Scientist: The target is hydroxysteroid dehydrogenase-like protein 2: MNVREFLMDLPSKISPEAIEGKESLFHFLISGEEGGNFTARIKDGKAEVIEGLEDEPKCVIKTSDSVFSKILSGKQNPQMAVFTGKLKISNLSEMMKFAKVLGLM

The starting antibody Fv, numbered sequentially along each chain, is: VH: EVQLVESGAEVKKPGSSVKVSCKASGYTFDFYFDHWVRQAPGQGLEWMGGIAPMFGKTYYAQKFQGRVTITADESTSTAYMELSSLRSEDTAVYYCARQYFTLEDVNFVWGQGTTVTVSS VL: QSALTQPASVSGSLGQSVTISCTGTSSDFGDGEAVSWYQQHPGKAPNLMIYETTRSSGVSNRFSGSKSGNTASLTISGLQAEDEADYYCSSLPEGNKIVFGGGTKLTVL

Computed backbone of the complex, before any changes:
Amino acid sequence: MNVREFLMDLPSKISPEAIEGKESLFHFLISGEEGGNFTARIKDGKAEVIEGLEDEPKCVIKTSDSVFSKILSGKQNPQMAVFTGKLKISNLSEMMKFAKVLGLM
Amino acid sequence: EVQLVESGAEVKKPGSSVKVSCKASGYTFDFYFDHWVRQAPGQGLEWMGGIAPMFGKTYYAQKFQGRVTITADESTSTAYMELSSLRSEDTAVYYCARQYFTLEDVNFVWGQGTTVTVSS
Amino acid sequence: QSALTQPASVSGSLGQSVTISCTGTSSDFGDGEAVSWYQQHPGKAPNLMIYETTRSSGVSNRFSGSKSGNTASLTISGLQAEDEADYYCSSLPEGNKIVFGGGTKLTVL
């Protein structure tokens, strides 16, 4: 699973019902050759993802391209990745509100 | 900064139980794992088990399965370890330790230890 | 016994370097399982020194960790008298359990 492609395509896969009435901003700091830095914004029933870090995030998600790819493909339990420090999250309650939408559950 | 304070030393008879508390103070993280580790006199560190309250999960080392009970009370920021059917070889210092990760740091904070002496 | 093997003791002179080894099985060090190092002075609780290769906050850069295959190493350079202590390695082979080494007593000569 290509992490960059997943994140950049994420807005087209999120149903408006899943994020209706919600507002948040995420930074993804993905290390490795297939990684990068991304901003995901949820506002007004819409999601958008750009490359780069913009605005002030409510939650920062830091991991490697390999770990994230394994989580997305079901090969890595995301709870264990957090537990072992392979997936770092600055605001767990904010992440949990959007975990399924972000591909982290 | 997180600090862990354990309950006071205890002297116990064989066959009884002991319950050690571990109260956390300072900055509190939503995600952490509280470990219980003991050290018999002159011996190394031995992991007994731990609890991850956010996930509602408790884990036990096979050696202690059936004798140890680990719980947490998040409202008081306190974890507990209860060891039953005490024997003389359970004489040790019992530590709690909190493992947590931030974006910048890896943290593993230890309590001061609770001495439990089991003698007849 | 512990599943991780450490030498029982090592020694070094002031200002020199020593390396403490920690050897486990492939299941102990599995798919990139974390290896940590703890320092314990007599009568004190252990203190985390190294997680993987990252030093804990406030730990001198004289301490460094490395791992190759099933062996992790703690290197202490510029030995000082206060470095005399017991040192333990650990791993998390299942991510939710800790396996400790047997400990190594460091003597500073």

Colleague: All structures and binding effects here are a prediction model's presumably sensible guesses, not measurements.

Scientist: What does heavy T102Q do in CDR-H3?

Colleague: The start has no reliable pose, so heavy T102 has no assignable contacts. The variant is a poorer predicted binder. Its pose is also uncertain, leaving the decline unexplained, and the start remains our template.

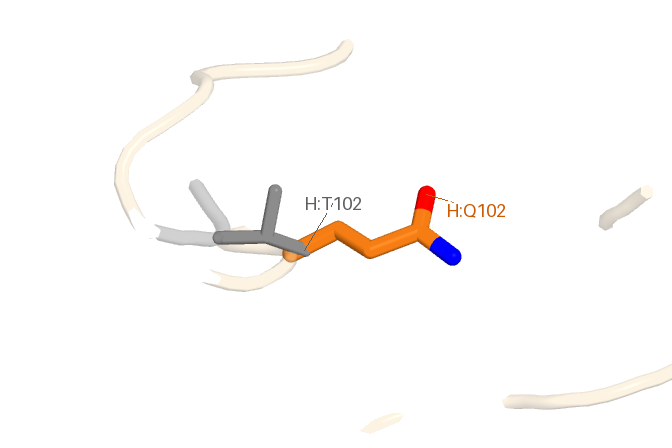
Heavy T102Q, with the old binder laid onto the new pose, has its old side chain in gray and its new one in orange; target residues, blue in close-ups, are too distant to draw. These views use one predicted model apiece and draw its polar contacts as dashes; the discussion ignores those that don't recur across predictions.

Scientist: And heavy F31I, in CDR-H1?

Colleague: Heavy F31 likewise cannot be placed against the target. Predicted binding is far stronger, and this becomes the template. A confident pose appears, with isoleucine against target V82, I89 and L92. A compact aliphatic side chain probably fits that hydrophobic cluster better than a bulky ring.

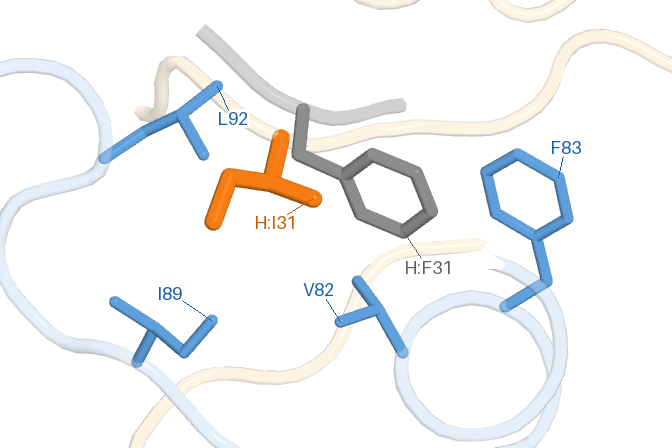
Heavy F31I with target V82, F83, I89 and L92.

Scientist: What about light Y51F, in the framework?

Colleague: The tyrosine hydrogen-bonds to the backbone of target T84. The calculation disfavors phenylalanine, which only grazes that residue. Losing the hydroxyl is the likely cost, though heavy L103 also loses its backbone hydrogen bond to target K62. Tyrosine stays.

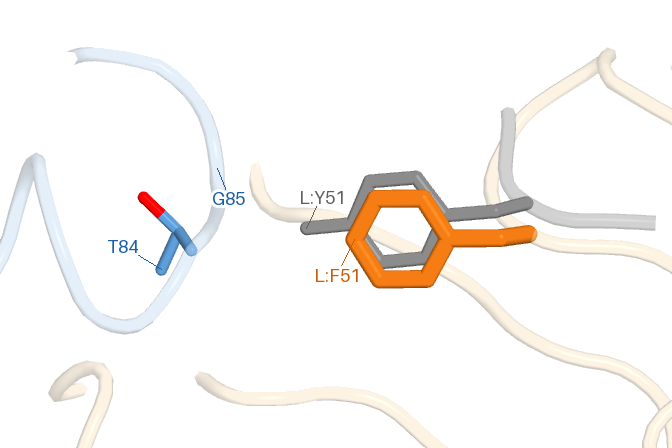
Light Y51F beside target T84 and G85.

Scientist: How does heavy F55S fare, in CDR-H2?

Colleague: The ring rests against target Q79, F83 and L92. With serine, the antibody is far less likely to bind, by the model, and has no dependable pose. A small polar group presumably cannot cover this largely nonpolar surface, so the template keeps phenylalanine.

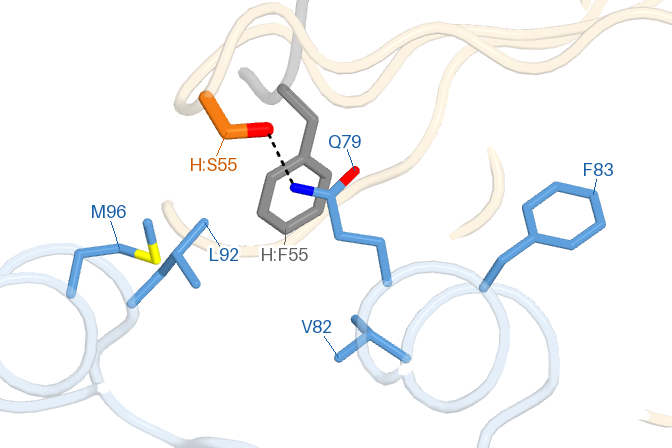
Heavy F55S with target Q79, V82, F83, L92 and M96.

Scientist: What happens with heavy D30E+L103N?

Colleague: Heavy D30, in CDR-H1, touches target L92 and hydrogen-bonds to its backbone. Heavy L103, in CDR-H3, lies against target V60, K88 and S90, while its backbone bonds to target K62. This pair is predicted to bind much worse and is dropped. No reliable pose remains. Replacing leucine with a polar amide may spoil the packing, but either mutation could be responsible.

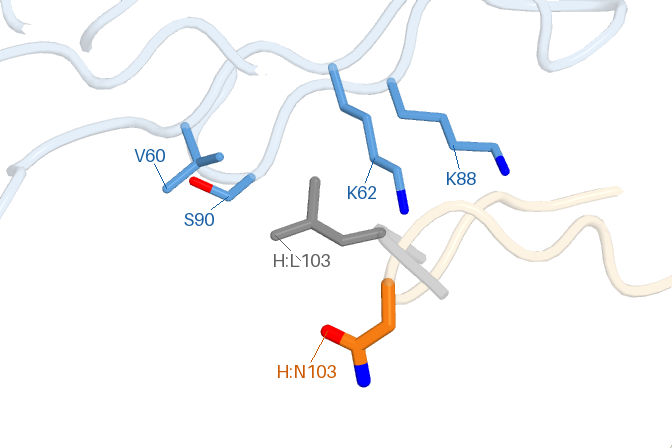
Heavy L103N, laid onto the earlier design's pose, with target V60, K62, K88 and S90.

Scientist: And heavy F101T, in CDR-H3?

Colleague: That phenylalanine contacts target T84, G85 and K88. Predicted binding is weaker, so the template stands. Threonine only brushes target V82, F83 and G85. Heavy D30 also loses its bond to target L92, and heavy I31 its contact with target I89. Threonine may be too short to replace the ring's packing.

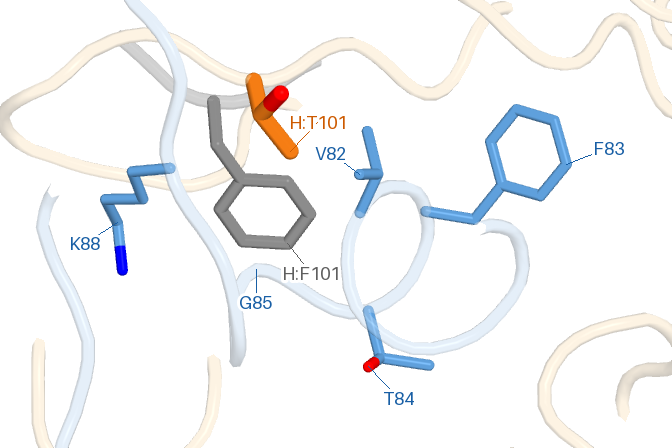
Heavy F101T with target V82, F83, T84, G85 and K88.

Scientist: What about heavy F101N, replacing that same ring against target T84, G85 and K88?

Colleague: Predicted binding is about the same, and phenylalanine stays. Asparagine hydrogen-bonds to the backbones of target V82 and F83, while nearby heavy-chain contacts rearrange. Those bonds plausibly offset the lost packing, which threonine does not manage.

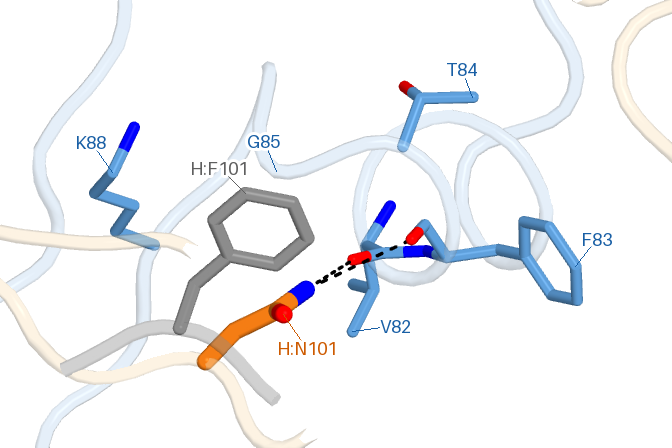
Heavy F101N with target V82, F83, T84, G85 and K88.

Scientist: What does light N96F do in CDR-L3?

Colleague: The asparagine touches only target M80. The variant is a better predicted binder and joins heavy F31I in the template. The ring spans target Q79, M80 and F83, probably burying more of this helical surface. Meanwhile heavy F33 and F55 gain target V82, and heavy H35 gains target F83. Heavy A52 and F55 let go of target F83, and heavy F55 also leaves target L92.

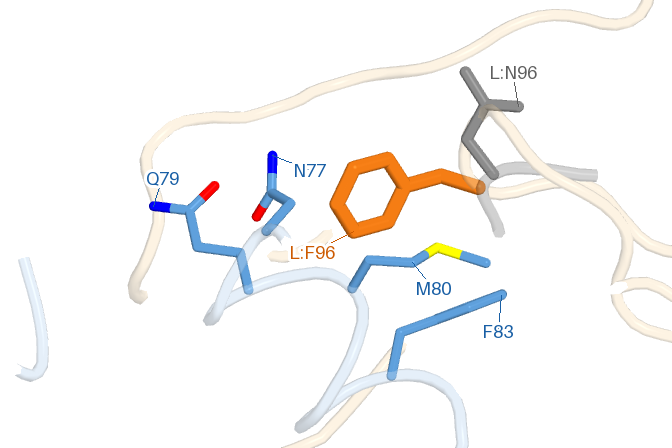
Light N96F beside target N77, Q79, M80 and F83.

Scientist: And light Y51D?

Colleague: The tyrosine still bonds to the backbone of target T84. Aspartate is strongly disfavored by the calculation and is not kept. It makes no lasting target contact, and heavy-chain packing around target V82 and F83 shifts. Taken with light Y51F, this suggests the position needs both tyrosine's reach and its hydroxyl.

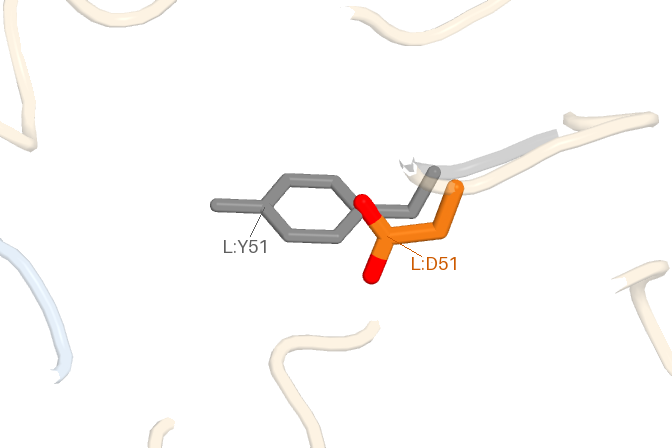
Light Y51D, with the old binder laid onto the new pose and no target residue near enough to draw.

Scientist: How does heavy F101N fare with light F96 present?

Colleague: Heavy F101 still meets target T84, G85 and K88. Predicted binding is again essentially unchanged, as is the template. Asparagine bonds to the backbone of target V82, heavy I31 gains contact with that valine, and heavy L103 reaches target I89. It looks like another even trade.

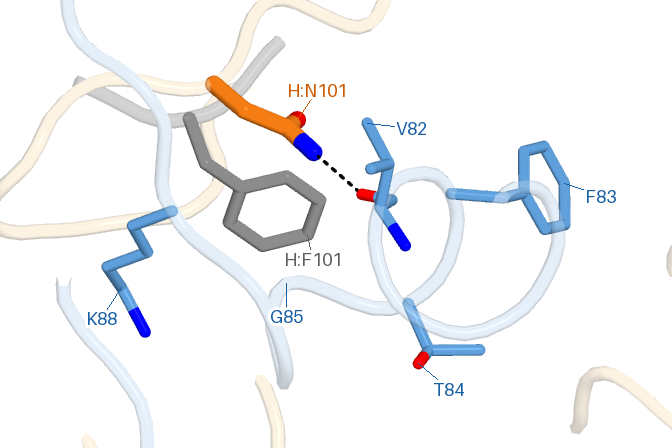
Heavy F101N among target V82, F83, T84, G85 and K88.

Scientist: What about heavy F101I+D105E, both in CDR-H3?

Colleague: The ring has those same three partners, while heavy D105 has no persistent contact. This variant is predicted to bind better, and both mutations enter the template. Isoleucine leans on target K88, which the glutamate just reaches. Heavy I31 gains target V82 as heavy F33 loses it, and heavy L103 gains target I89. Isoleucine may suit the lysine's hydrocarbon stem and glutamate its charge, but neither can be credited alone.

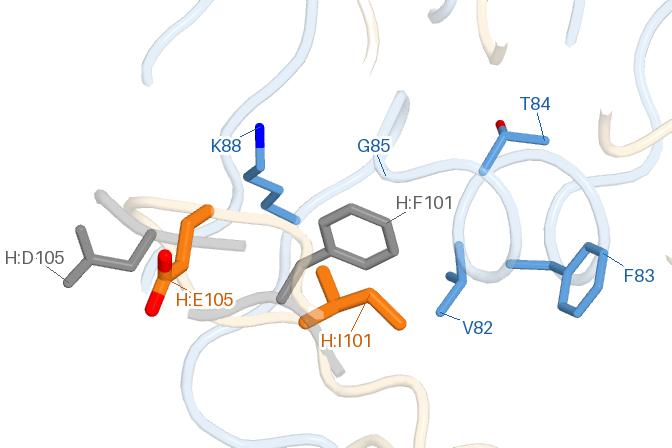
Heavy F101I+D105E with target V82, F83, T84, G85 and K88.

Scientist: And heavy I101V + light L92S?

Colleague: Heavy I101 rests on target K88, and light L92, in CDR-L3, on target F83 and T84. By the model, this variant is less likely to bind, so neither mutation is kept. Valine only skims target V82, F83, G85 and K88, and serine target M80 and F83. The smaller side chains probably loosen the fit, despite a new bond from the light G32 backbone to target K86. This pair cannot separate their effects.

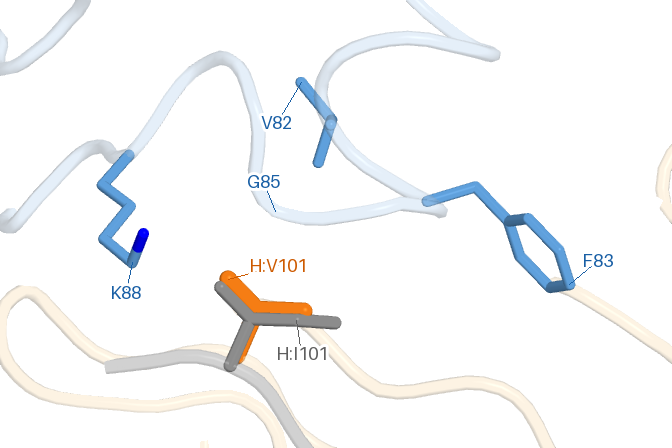
Heavy I101V with target V82, F83, G85 and K88.

Scientist: What happens with light F96A?

Colleague: The ring covers target Q79, M80 and F83. Alanine gives a poorer predicted binder, and phenylalanine stays. Of those contacts only target F83 survives, and heavy I101 loses target K88. A new salt bridge between light D31 and target K70 apparently cannot compensate. Like asparagine, alanine seems to cover too little surface.

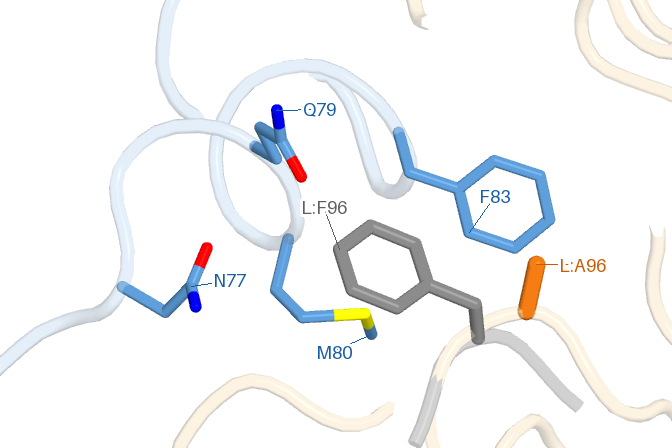
Light F96A beside target N77, Q79, M80 and F83.

Scientist: How about heavy D30W+K57H?

Colleague: Heavy D30 now only grazes target S90, N91 and L92, while heavy K57, in CDR-H2, hydrogen-bonds to target Q79. Predicted binding is weaker, and the template stands. Tryptophan lies against target S90 and bonds to its backbone, histidine keeps the bond to target Q79, and heavy L103 loses target I89. These mixed changes neither explain the decline clearly nor single out one mutation.

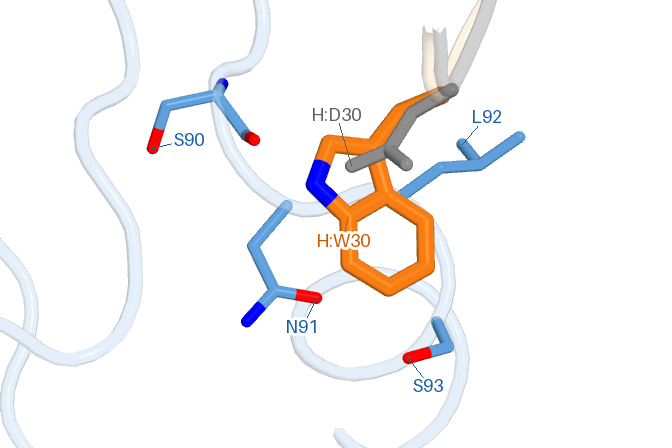
Heavy D30W with target S90, N91, L92 and S93.

Scientist: And heavy F55H+Q99V?

Colleague: Heavy F55 sits against target Q79 and V82. Heavy Q99, in CDR-H3, contacts target F83 and hydrogen-bonds to its backbone. The variant is predicted to bind far worse and is set aside. It cannot be placed with confidence. Histidine is more polar than phenylalanine, and valine's side chain cannot hydrogen-bond, so either or both may hurt.

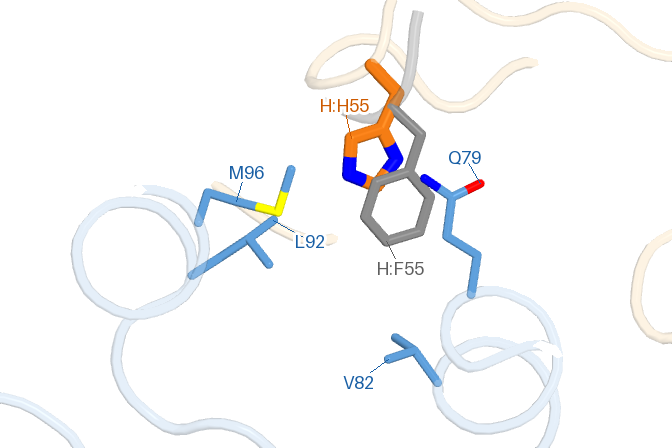
Heavy F55H, laid onto the earlier design's pose, with target Q79, V82, L92 and M96.

Scientist: What does heavy I101V do alone?

Colleague: The isoleucine's partner is target K88. The calculation disfavors valine, so isoleucine stays. Valine makes only glancing contact with target V82, F83, G85 and K88, and light L92 loses target T84. Removing one carbon is thus costly even without light L92S, probably because valine, like threonine, neither packs firmly nor adds compensating bonds.

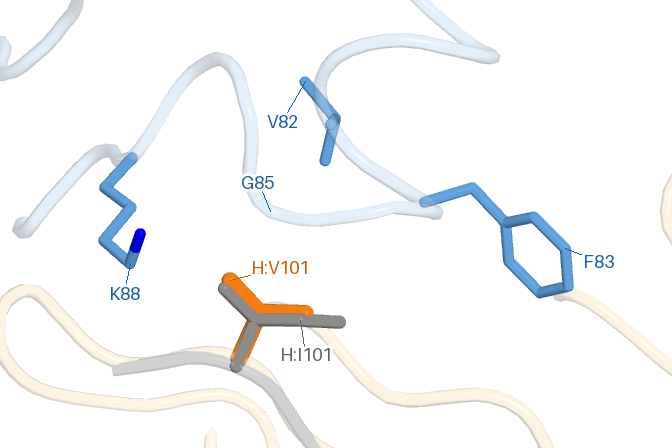
Heavy I101V beside target V82, F83, G85 and K88.

Scientist: Which design comes out best overall?

Colleague: The one carrying heavy F31I+F101I+D105E and light N96F, a far better predicted binder than the start, with a confidently modelled interface: VH: EVQLVESGAEVKKPGSSVKVSCKASGYTFDIYFDHWVRQAPGQGLEWMGGIAPMFGKTYYAQKFQGRVTITADESTSTAYMELSSLRSEDTAVYYCARQYITLEEVNFVWGQGTTVTVSS VL: QSALTQPASVSGSLGQSVTISCTGTSSDFGDGEAVSWYQQHPGKAPNLMIYETTRSSGVSNRFSGSKSGNTASLTISGLQAEDEADYYCSSLPEGFKIVFGGGTKLTVL

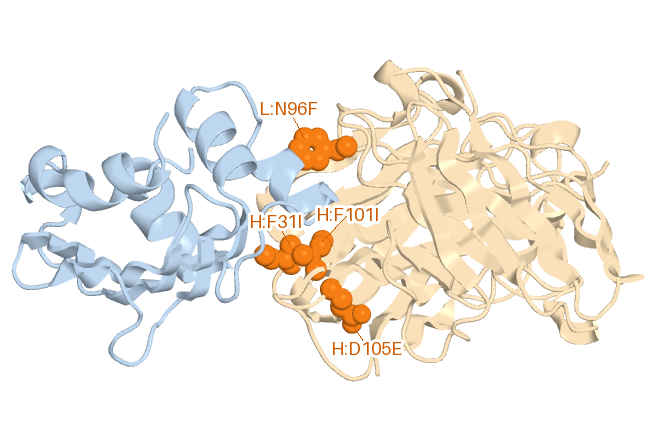
The whole final complex, with the target pale blue, the binder pale orange and side chains that differ from the start as orange spheres.

Scientist: So what does this target want from a binder?

Colleague: The predictions favor well-fitted hydrophobic cover. That means isoleucine rather than a ring at heavy 31, against target V82, I89 and L92, and phenylalanines at heavy 55 and light 96, over the target's helical Q79, M80, V82 and F83. Heavy F33, heavy H35 and light L92 also surround target F83, while heavy L103 covers target V60, K88, I89 and S90.

They also favor hydrogen bonds to the target's backbone, most clearly from light Y51 to target T84, and possibly from heavy Q99 to target F83. Near target K88, heavy I101 paired with heavy E105 does best, while phenylalanine and asparagine at heavy 101 do about equally well.

The predictions argue against valine or threonine at heavy 101, small side chains at heavy 55 or light 96, and losing the tyrosine at light 51. Polar replacements at heavy 103 and light 92 also look risky, though that evidence comes only from paired mutations.